Substitutions in a minibinder against a helix-turn-helix protein

The surface that the binder covered was a largely hydrophobic patch on a helix-turn-helix domain-containing protein from Bacillota. Leucines and phenylalanines from several helices and loops came together there, close to the start of the chain, with polar side chains and exposed backbone among them.

The target sequence was: MFAKIGFRIKQARINAQITQDTLAELIGCSTSFISRLECGKVSTSLETLLNISQVLNIGLEELLCDFLNFPDSVQTPTSYQILQIVNSLTPQQQSIVLQHLQGLLHWTE

The starting binder, 80 residues in three helices, was: SLEEVLEELLKTLRKLLKEEKDEELRRIIRAMIVVVRFIQRINREGGDEEALAIGMSWLDELFEMYRKVYEEKEKEKESS

Predicted complex (target, then binder):
């Protein structure tokens, strides 16, 4: 997880043309912490990630982009209707609906 | 199910973002959307309970941040 986030922090920092020392100074941490964070060797709080994104003038989505590339659930009138139906079902009925949907997905491949 | 809750939350956040004009609040809403999508990915992949817990904690922090900023903006309107 943090290896991918760290890579994106590094890329954003390089794109902003600043050093690890400068980034550490701007967010109020040690250069050693920035180095470990960029290598994915340490986890960090959301507050730190938001601060980094603000300092580098990018959105949080750029730092997390490797986790955001998958088929979106499109909020259409049809998908809303499906959710309303599913929400009215028992857990057992929901399991049956899931099984049928998985079959349909294979059909549309 | 958690997937259904996350999808409904995402729909609500996207609607809220369309209606919100305050840029500071909009920034927090965008971050919420990103974190919800992050949680969706981890939930769909399964087996990484630590990452799921981290994502839920991040979302909690964002809701707290939103509430604080929203209350500050409402106080500014009342004192103007």
């Amino acid at each position: 997880m943090f290896a991918k986030i760290g890579f994106r922090i590094k890329q954003a920092r390089i794109n902003a043309q600043i050093t690890q020392d400068t980034l550490a100074e701007l967010i109020g941490c040690s250069t050693s912490f920035i180095s470990r964070l960029e290598c994915g060797k340490v986890s960090t709080s959301l507050e730190t990630l938001l601060n980094i994104s603000q300092v580098l003038n990018i959105g949080l989505e750029e730092l997390l982009c490797d986790f955001l590339n998958f088929p979106d659930s499109v909020q259409t009138p049809t998908s809303y209707q499906i959710l309303q139906i599913v929400n009215s079902l028992t857990p057992q009925q929901q399991s049956i609906v899931l099984q049928h949907l998985q079959g349909l997905l294979h059909w549309t491949e | 199910s958690l997937e259904e809750v996350l999808e409904e939350l995402l729909k609500t956040l996207r609607k809220l973002l369309k209606e919100e004009k305050d840029e500071e609040l909009r920034r927090i809403i965008r971050a919420m959307i990103v974190v919800v999508r992050f949680i969706q990915r981890i939930n769909r992949e399964g087996g990484d309970e630590e990452a799921l817990a981290i994502g839920m904690s991040w979302l909690d922090e964002l809701f707290e941040m939103y509430r604080k900023v929203y209350e500050e903006k409402e106080k500014e309107k009342e004192s103007s």

Every structure and outcome described here came from a computational prediction, and none has been tested in the laboratory. Each mutant was made from the best design so far, called the incumbent, and compared with it. The first incumbent was the starting design, which the model could not place on the target with confidence.

The first mutant changed Glu8 to Arg in the binder's first helix and Phe63 to Met in its third. Predicted affinity was about the same. One substitution reversed a charge and the other replaced a ring with a flexible chain, but the binding mode remained uncertain, leaving no contacts to interpret. The starting design was kept.

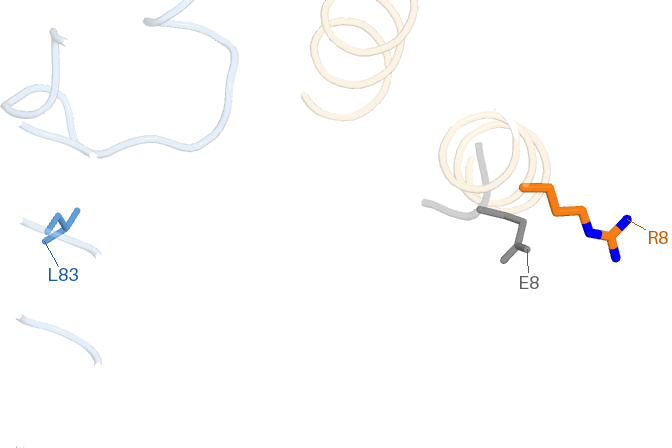
Glu8 to Arg near target Leu83, with the old side chain in gray, the new one in orange and the target's residues in blue, as in all the close-ups. These views use one predicted model apiece and draw its polar contacts as dashes; the discussion ignores those that don't recur across predictions.

With Glu4 to Trp in the first helix and Val35 to Glu in the second, predicted affinity fell. Neither design had a dependable position on the target, so contacts could not explain the fall or assign it to either substitution. Both were dropped.

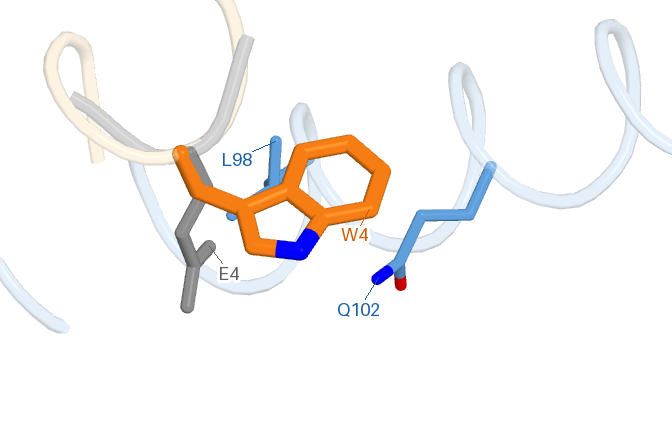
Glu4 to Trp with target Leu98 and Gln102, the old binder laid onto the new pose.

Next came Lys11 to Met in the first helix and Phe38 to Met in the second. Predicted affinity rose, and the binder now took up a well-defined position. Its Met38 lay against target Met1, Leu64 and Phe67, while its Met11 made no consistent contact with the target. Methionine is hydrophobic but flexible, and may have fitted among those side chains more easily than a rigid ring. That made position 38 the likelier contributor, although this mutant could not separate the two. It became the incumbent.

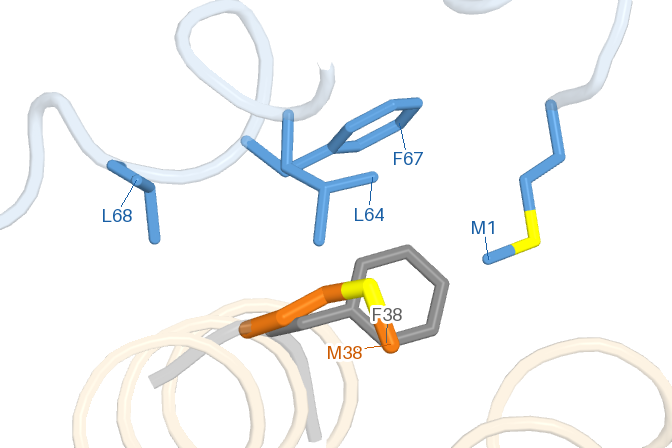
Phe38 to Met with target Met1, Leu64, Phe67 and Leu68.

Changing Trp58 to Tyr in the third helix gave a mutant that scored below the incumbent. The tryptophan had nestled among target Met1, Phe2, Leu46, Leu49 and Leu64, and with tyrosine the placement became unreliable. Tyrosine is also aromatic, but its smaller ring probably filled this space less well and brought a hydroxyl into greasy surroundings. Trp58 stayed.

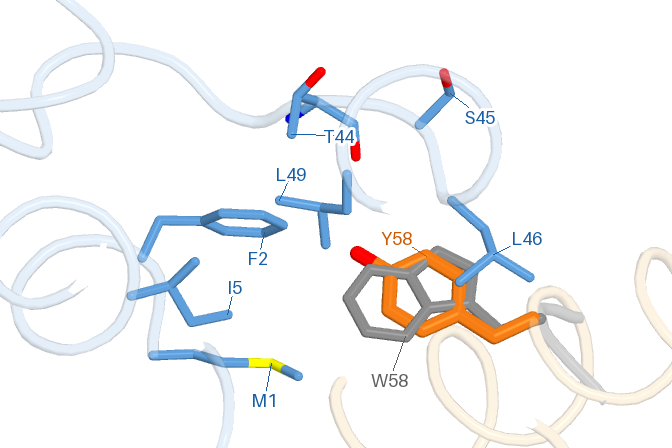
Trp58 to Tyr, laid onto the earlier design's pose, with target Met1, Phe2, Ile5, Thr44, Ser45, Leu46 and Leu49.

Met38 to Trp and Arg41 to Tyr, both in the second helix, were together predicted to destabilize the complex. In the incumbent, Met38 had rested on target Met1, Leu64 and Phe67, and Arg41 had lain along target Phe67 and Asn69, hydrogen bonding to the latter. The mutant had no clear binding mode. Two bulky rings a helical turn apart may have crowded the target's loop, though either alone could have been responsible. Neither was kept.

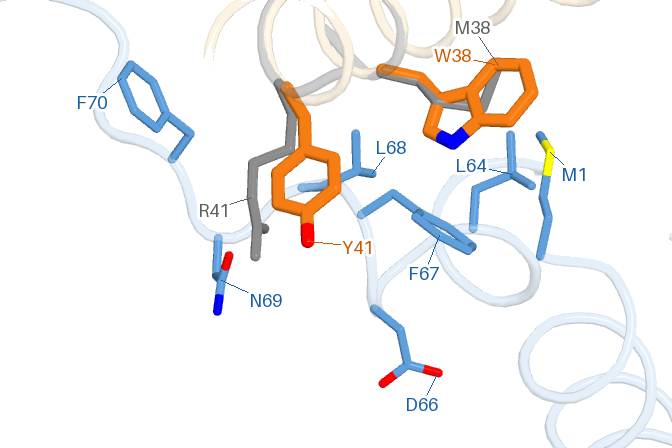
Arg41 to Tyr and Met38 to Trp, laid onto the earlier design's pose, with target Met1, Leu64 and the stretch from Asp66 to Phe70.

The next mutant carried Arg14 to Lys in the first helix and Met65 to Tyr in the third, and its predicted affinity was lower. Arg14 had formed a salt bridge with target Asp72, and Met65 had leaned on target Leu50. After the change, the model was unsure where the binder sat. Lysine preserves the positive charge with a shorter reach, whereas tyrosine alters both shape and polarity, so either contact might have suffered. The incumbent was retained.

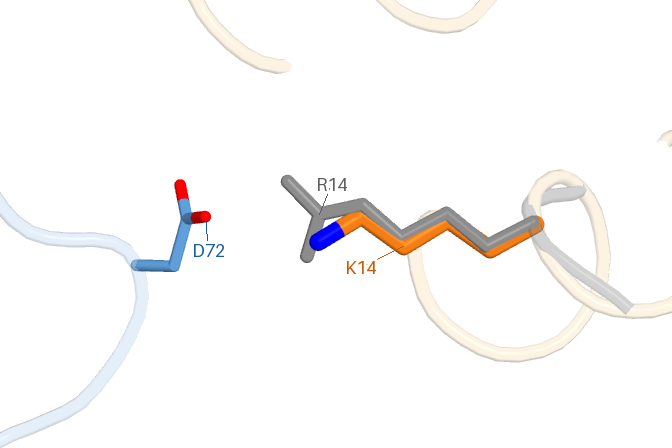
Arg14 to Lys with target Asp72, the mutant laid onto the earlier design's pose.

When Leu62 to Phe was tried in the third helix, predicted affinity fell sharply. The leucine had touched target Leu46, and the mutant lost its defined position altogether. Since both side chains are hydrophobic, the likely difficulty was size and shape, with too little room for a ring beside Leu46. The substitution was discarded.

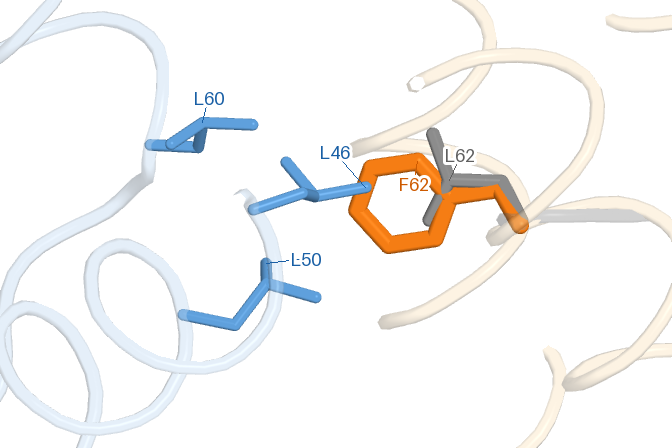
Leu62 to Phe, laid onto the earlier design's pose, with target Leu46, Leu50 and Leu60.

Val34 to Thr in the second helix, combined with Leu62 to Phe, scored far below the incumbent. Val34 had been tucked against target Leu60, Glu61, Leu64 and Leu68, and Leu62 against target Leu46, but no trustworthy arrangement emerged for the mutant. Threonine resembles valine with a hydroxyl in place of a methyl, which might sit poorly among leucines. However, Phe62 had caused a large fall by itself, so the effect of Thr34 could not be read. Neither was carried forward.

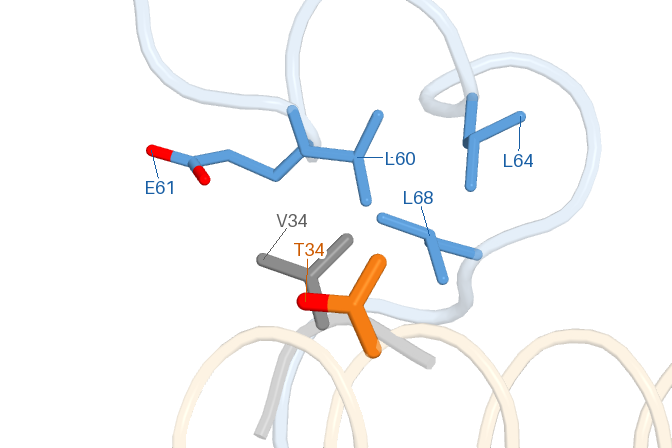
Val34 to Thr with target Leu60, Glu61, Leu64 and Leu68.

Arg14 to Lys was then made alone, and predicted affinity hardly changed. The salt bridge to target Asp72 disappeared, and the lysine found no lasting partner on the target. The bridge therefore seemed dispensable, as solvent-exposed ion pairs often are. This also pointed to Met65 to Tyr as the more likely cause of the earlier pair's decline. The incumbent kept Arg14.

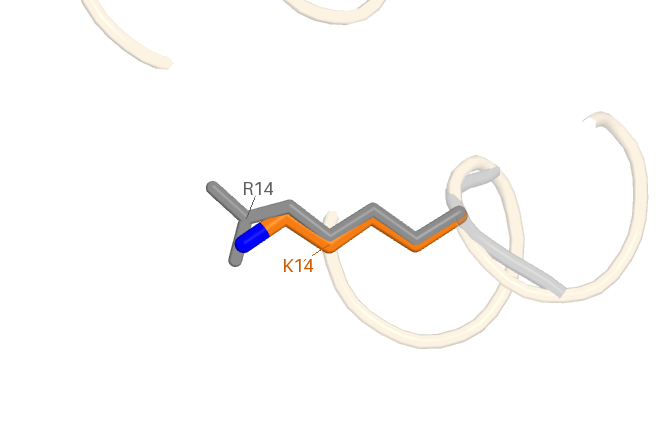
Arg14 to Lys, the old binder laid onto the new pose, with no target residue close enough to be drawn.

With Arg41 to Asn in the second helix and Asp60 to Met in the third, predicted affinity increased. Arg41 had hydrogen bonded to target Asn69, whereas Asn41 bonded to the backbone of target Phe67 and sat against Phe67 and Leu68. Elsewhere, the binder's Ile54 came into contact with target Phe2. A short amide suits the exposed backbone of a loop and may have let the helix settle closer. Binder position 60 had no persistent target contact before or after, but an indirect contribution could not be excluded. Both substitutions entered the new incumbent.

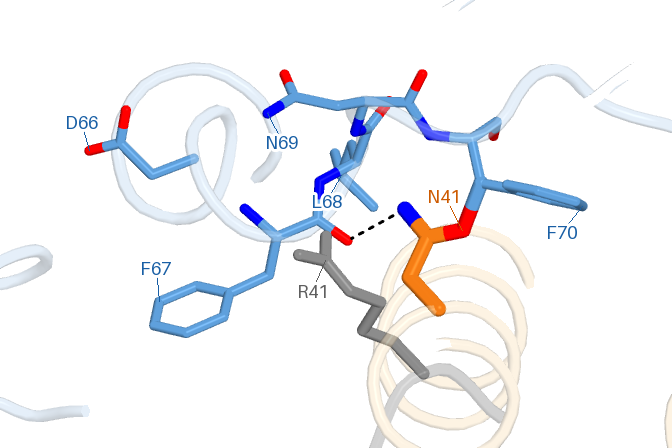
Arg41 to Asn with target Asp66, Phe67, Leu68, Asn69 and Phe70.

Leu62 to Phe was made on this incumbent as well, and predicted affinity was much lower. As before, the leucine's contact with target Leu46 gave way to an uncertain placement of the whole binder. The changes at binder positions 41 and 60 had apparently made no room for the ring, and Leu62 remained.

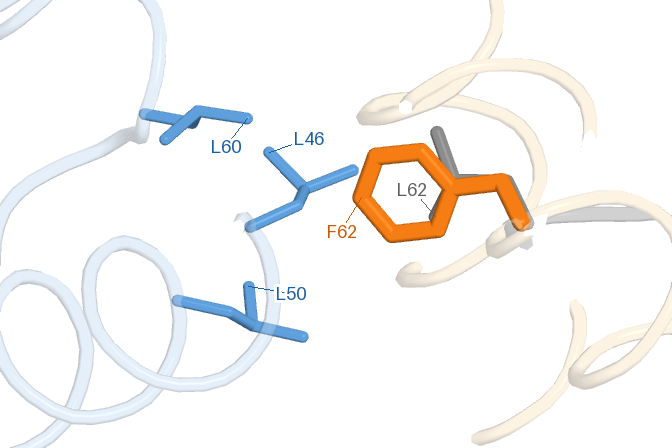
Leu62 to Phe with target Leu46, Leu50 and Leu60.

The neighboring substitutions Arg37 to Tyr and Met38 to Ile were predicted to destabilize the complex greatly. Arg37 had only grazed target Phe67, Leu68, Phe70 and Asp72, while Met38 had fitted against target Met1, Leu64 and Phe67. The mutant could not be positioned reliably. Isoleucine branches close to the backbone and lacks methionine's reach, so it may have fitted badly, but the added tyrosine ring was also a possible cause. Both were set aside.

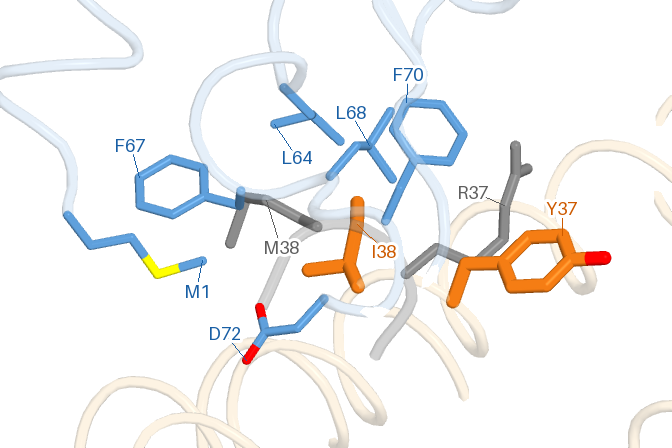
Met38 to Ile and Arg37 to Tyr with target Met1, Leu64, Phe67, Leu68, Phe70 and Asp72.

Near the start of the second helix, Arg27 to Phe gave a mutant that scored above the incumbent. The arginine had merely brushed target Gln54, whereas the phenylalanine packed against both Leu50 and Gln54. A flat, nonpolar ring probably covered the target's leucine better than a mobile, charged chain could, extending the hydrophobic interface. Phe27 was carried forward.

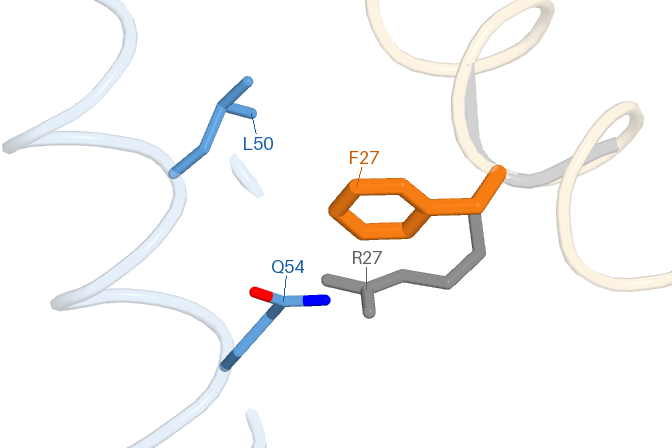
Arg27 to Phe with target Leu50 and Gln54, the old binder laid onto the new pose.

Arg37 to Ser left predicted affinity essentially level. In this incumbent the arginine lay against target Leu68, which the much shorter serine scarcely reached. Losing that contact at little cost suggested that the binder did not depend on a long side chain here. With nothing gained, Arg37 was kept.

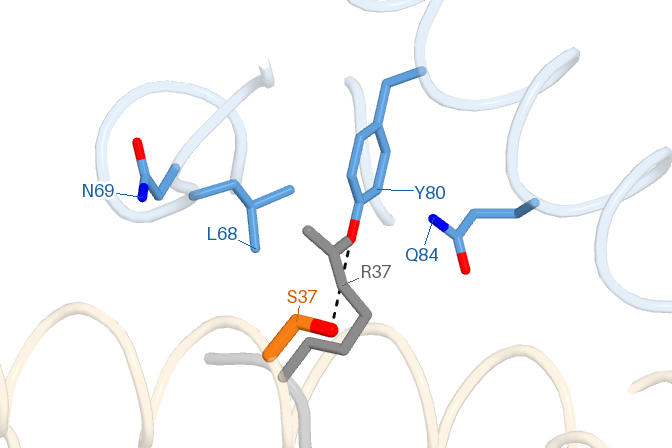
Arg37 to Ser with target Leu68, Asn69, Tyr80 and Gln84.

For Val34 to Ala, predicted affinity decreased. Valine had contacted target Leu60, Glu61 and Leu68, but alanine reached only Glu61. The binder also shifted, and its Trp58 lost touch with target Leu64. Removing the valine's methyl groups probably left a gap against the target's leucines, with effects that spread to the neighboring helix. Val34 stayed in place.

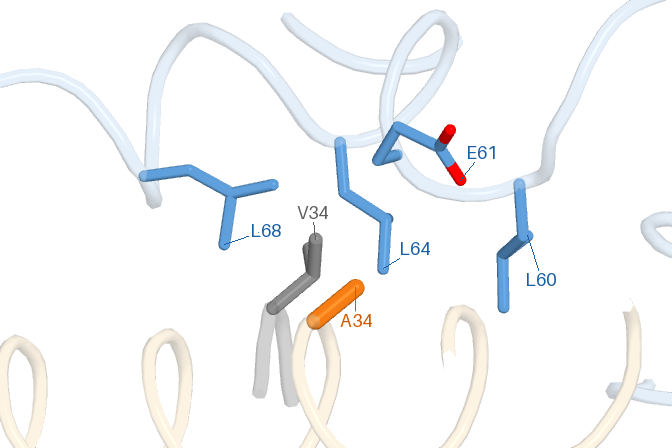
Val34 to Ala with target Leu60, Glu61, Leu64 and Leu68.

Ala31 to Ser and Asn41 to Asp, both in the second helix, lowered predicted affinity. Serine, like alanine, only skimmed target Leu50 and Leu60. Asp41 still lay against target Leu68 and Asn69, but exchanged the hydrogen bond to the backbone of Phe67 for bonds to Asn69, including its backbone. Aspartate lacks asparagine's amide donor and cannot donate to a backbone carbonyl, which may explain the switch. That loss, the added charge or a hydroxyl near leucines could each have outweighed the new bonds. The pair was not kept.

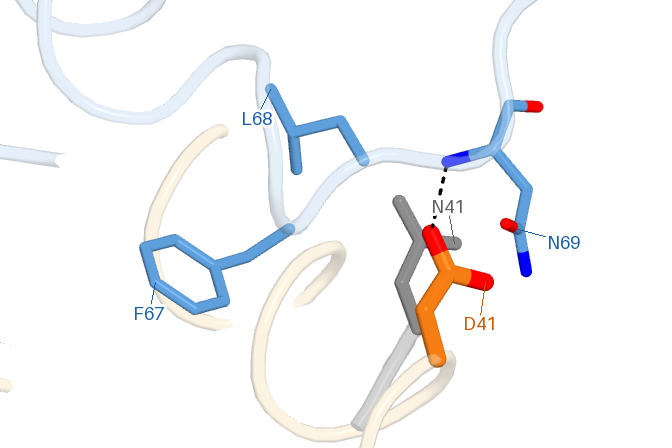
Asn41 to Asp with target Phe67, Leu68 and Asn69.

Met38 to Phe restored the starting residue at that position, and predicted affinity fell. The ring touched the same target residues as methionine, namely Met1, Leu64 and Phe67, but the binder moved. Its Asn41 and Arg44 picked up target Phe70, while its Trp58 parted from target Met1. The rigid ring seemed to be accommodated at the expense of the fit nearby. This single substitution supported the earlier inference in favor of Met38, which was retained.

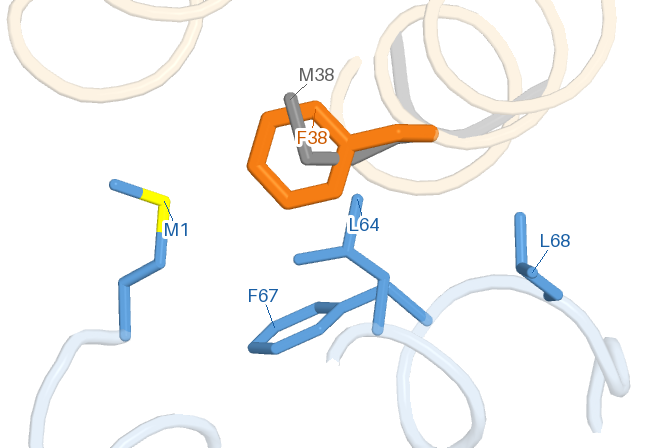
Met38 to Phe with target Met1, Leu64, Phe67 and Leu68, the old binder laid onto the new pose.

With Leu62 to Gly in the third helix, predicted affinity rose sharply. Glycine made only slight contact with target Leu46, where leucine had packed, but other parts of the binder gained. Its Ala31 now pressed on target Leu50, its Val35 reached target Leu46, and its Trp58 formed a hydrogen bond to the backbone of target Thr44. Glycine usually costs a helix some stability, yet removing the side chain here apparently let the surfaces close together. The same reading fitted the losses with phenylalanine: leucine was probably already too bulky, and a ring more so. This mutant became the incumbent.

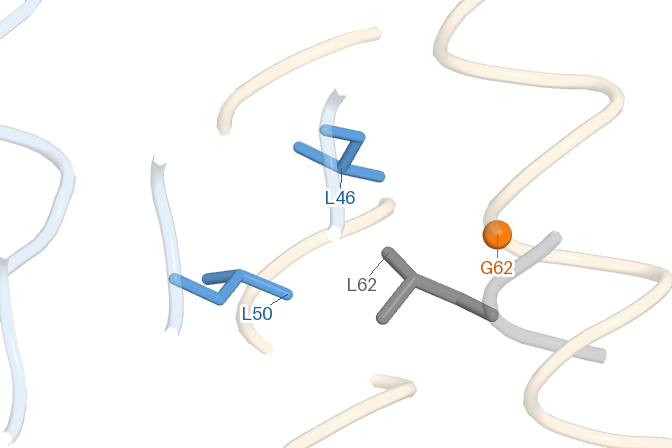
Leu62 to Gly with target Leu46 and Leu50.

Met11 to Lys in the first helix, together with Ser79 to Asn near the binder's end, made little difference to predicted affinity. Neither position engaged the target consistently, before or after. The result suggested that Met11 mattered little by this stage, and the incumbent was unchanged.

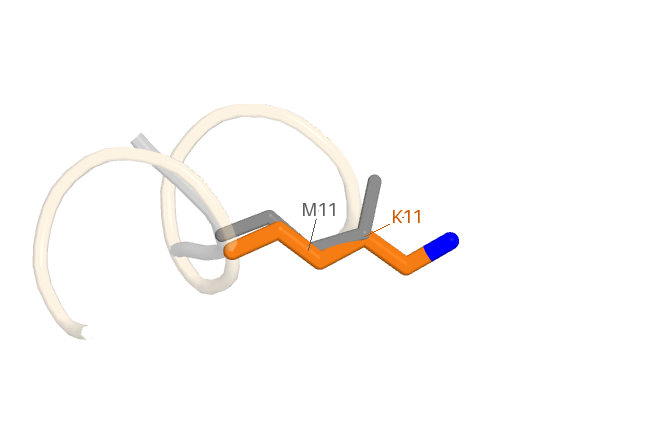
Met11 to Lys, with no target residue close enough to be drawn.

The best design overall was the one reached with Leu62 to Gly, which also carried Lys11 to Met, Arg27 to Phe, Phe38 to Met, Arg41 to Asn and Asp60 to Met. Its predicted affinity was far higher than that of the starting design, and its interface was modelled with confidence.

Its sequence was: SLEEVLEELLMTLRKLLKEEKDEELRFIIRAMIVVVRMIQNINREGGDEEALAIGMSWLMEGFEMYRKVYEEKEKEKESS

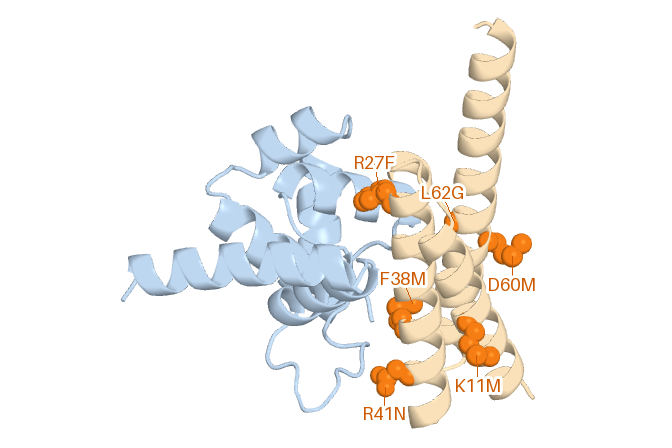
The whole final complex, with the target in pale blue, the binder in pale orange and the side chains that differ from the start as orange spheres.

Against this target, the predictions favored a close hydrophobic fit made by the binder's second and third helices. They preferred a large aromatic, Trp58, among target Met1, Phe2, Leu46, Leu49 and Leu64, with its hydrogen bond to the Thr44 backbone. They also favored a flexible Met38 against target Met1, Leu64 and Phe67, a compact, branched Val34 against target Leu60, Glu61 and Leu68, and a ring at binder position 27 over target Leu50 and Gln54. At position 62, opposite target Leu46, the best choice tried was no side chain at all.

Around that core, the binder's Ala31 and Met65 covered target Leu50, its Val35 and Glu61 met target Leu46, and its Ile54 met target Met1 and Phe2, though none was varied alone. A short neutral amide at binder position 41 appeared to suit the backbone of target Phe67. The binder's Arg37 ended up hydrogen bonded to target Asn69 and Tyr80, but had earlier been replaceable by serine, as Arg14 had been by lysine. The predictions argued against bulk at binder position 62, phenylalanine at 38, and smaller side chains at 34 or 58, and less certainly against tyrosine at 65.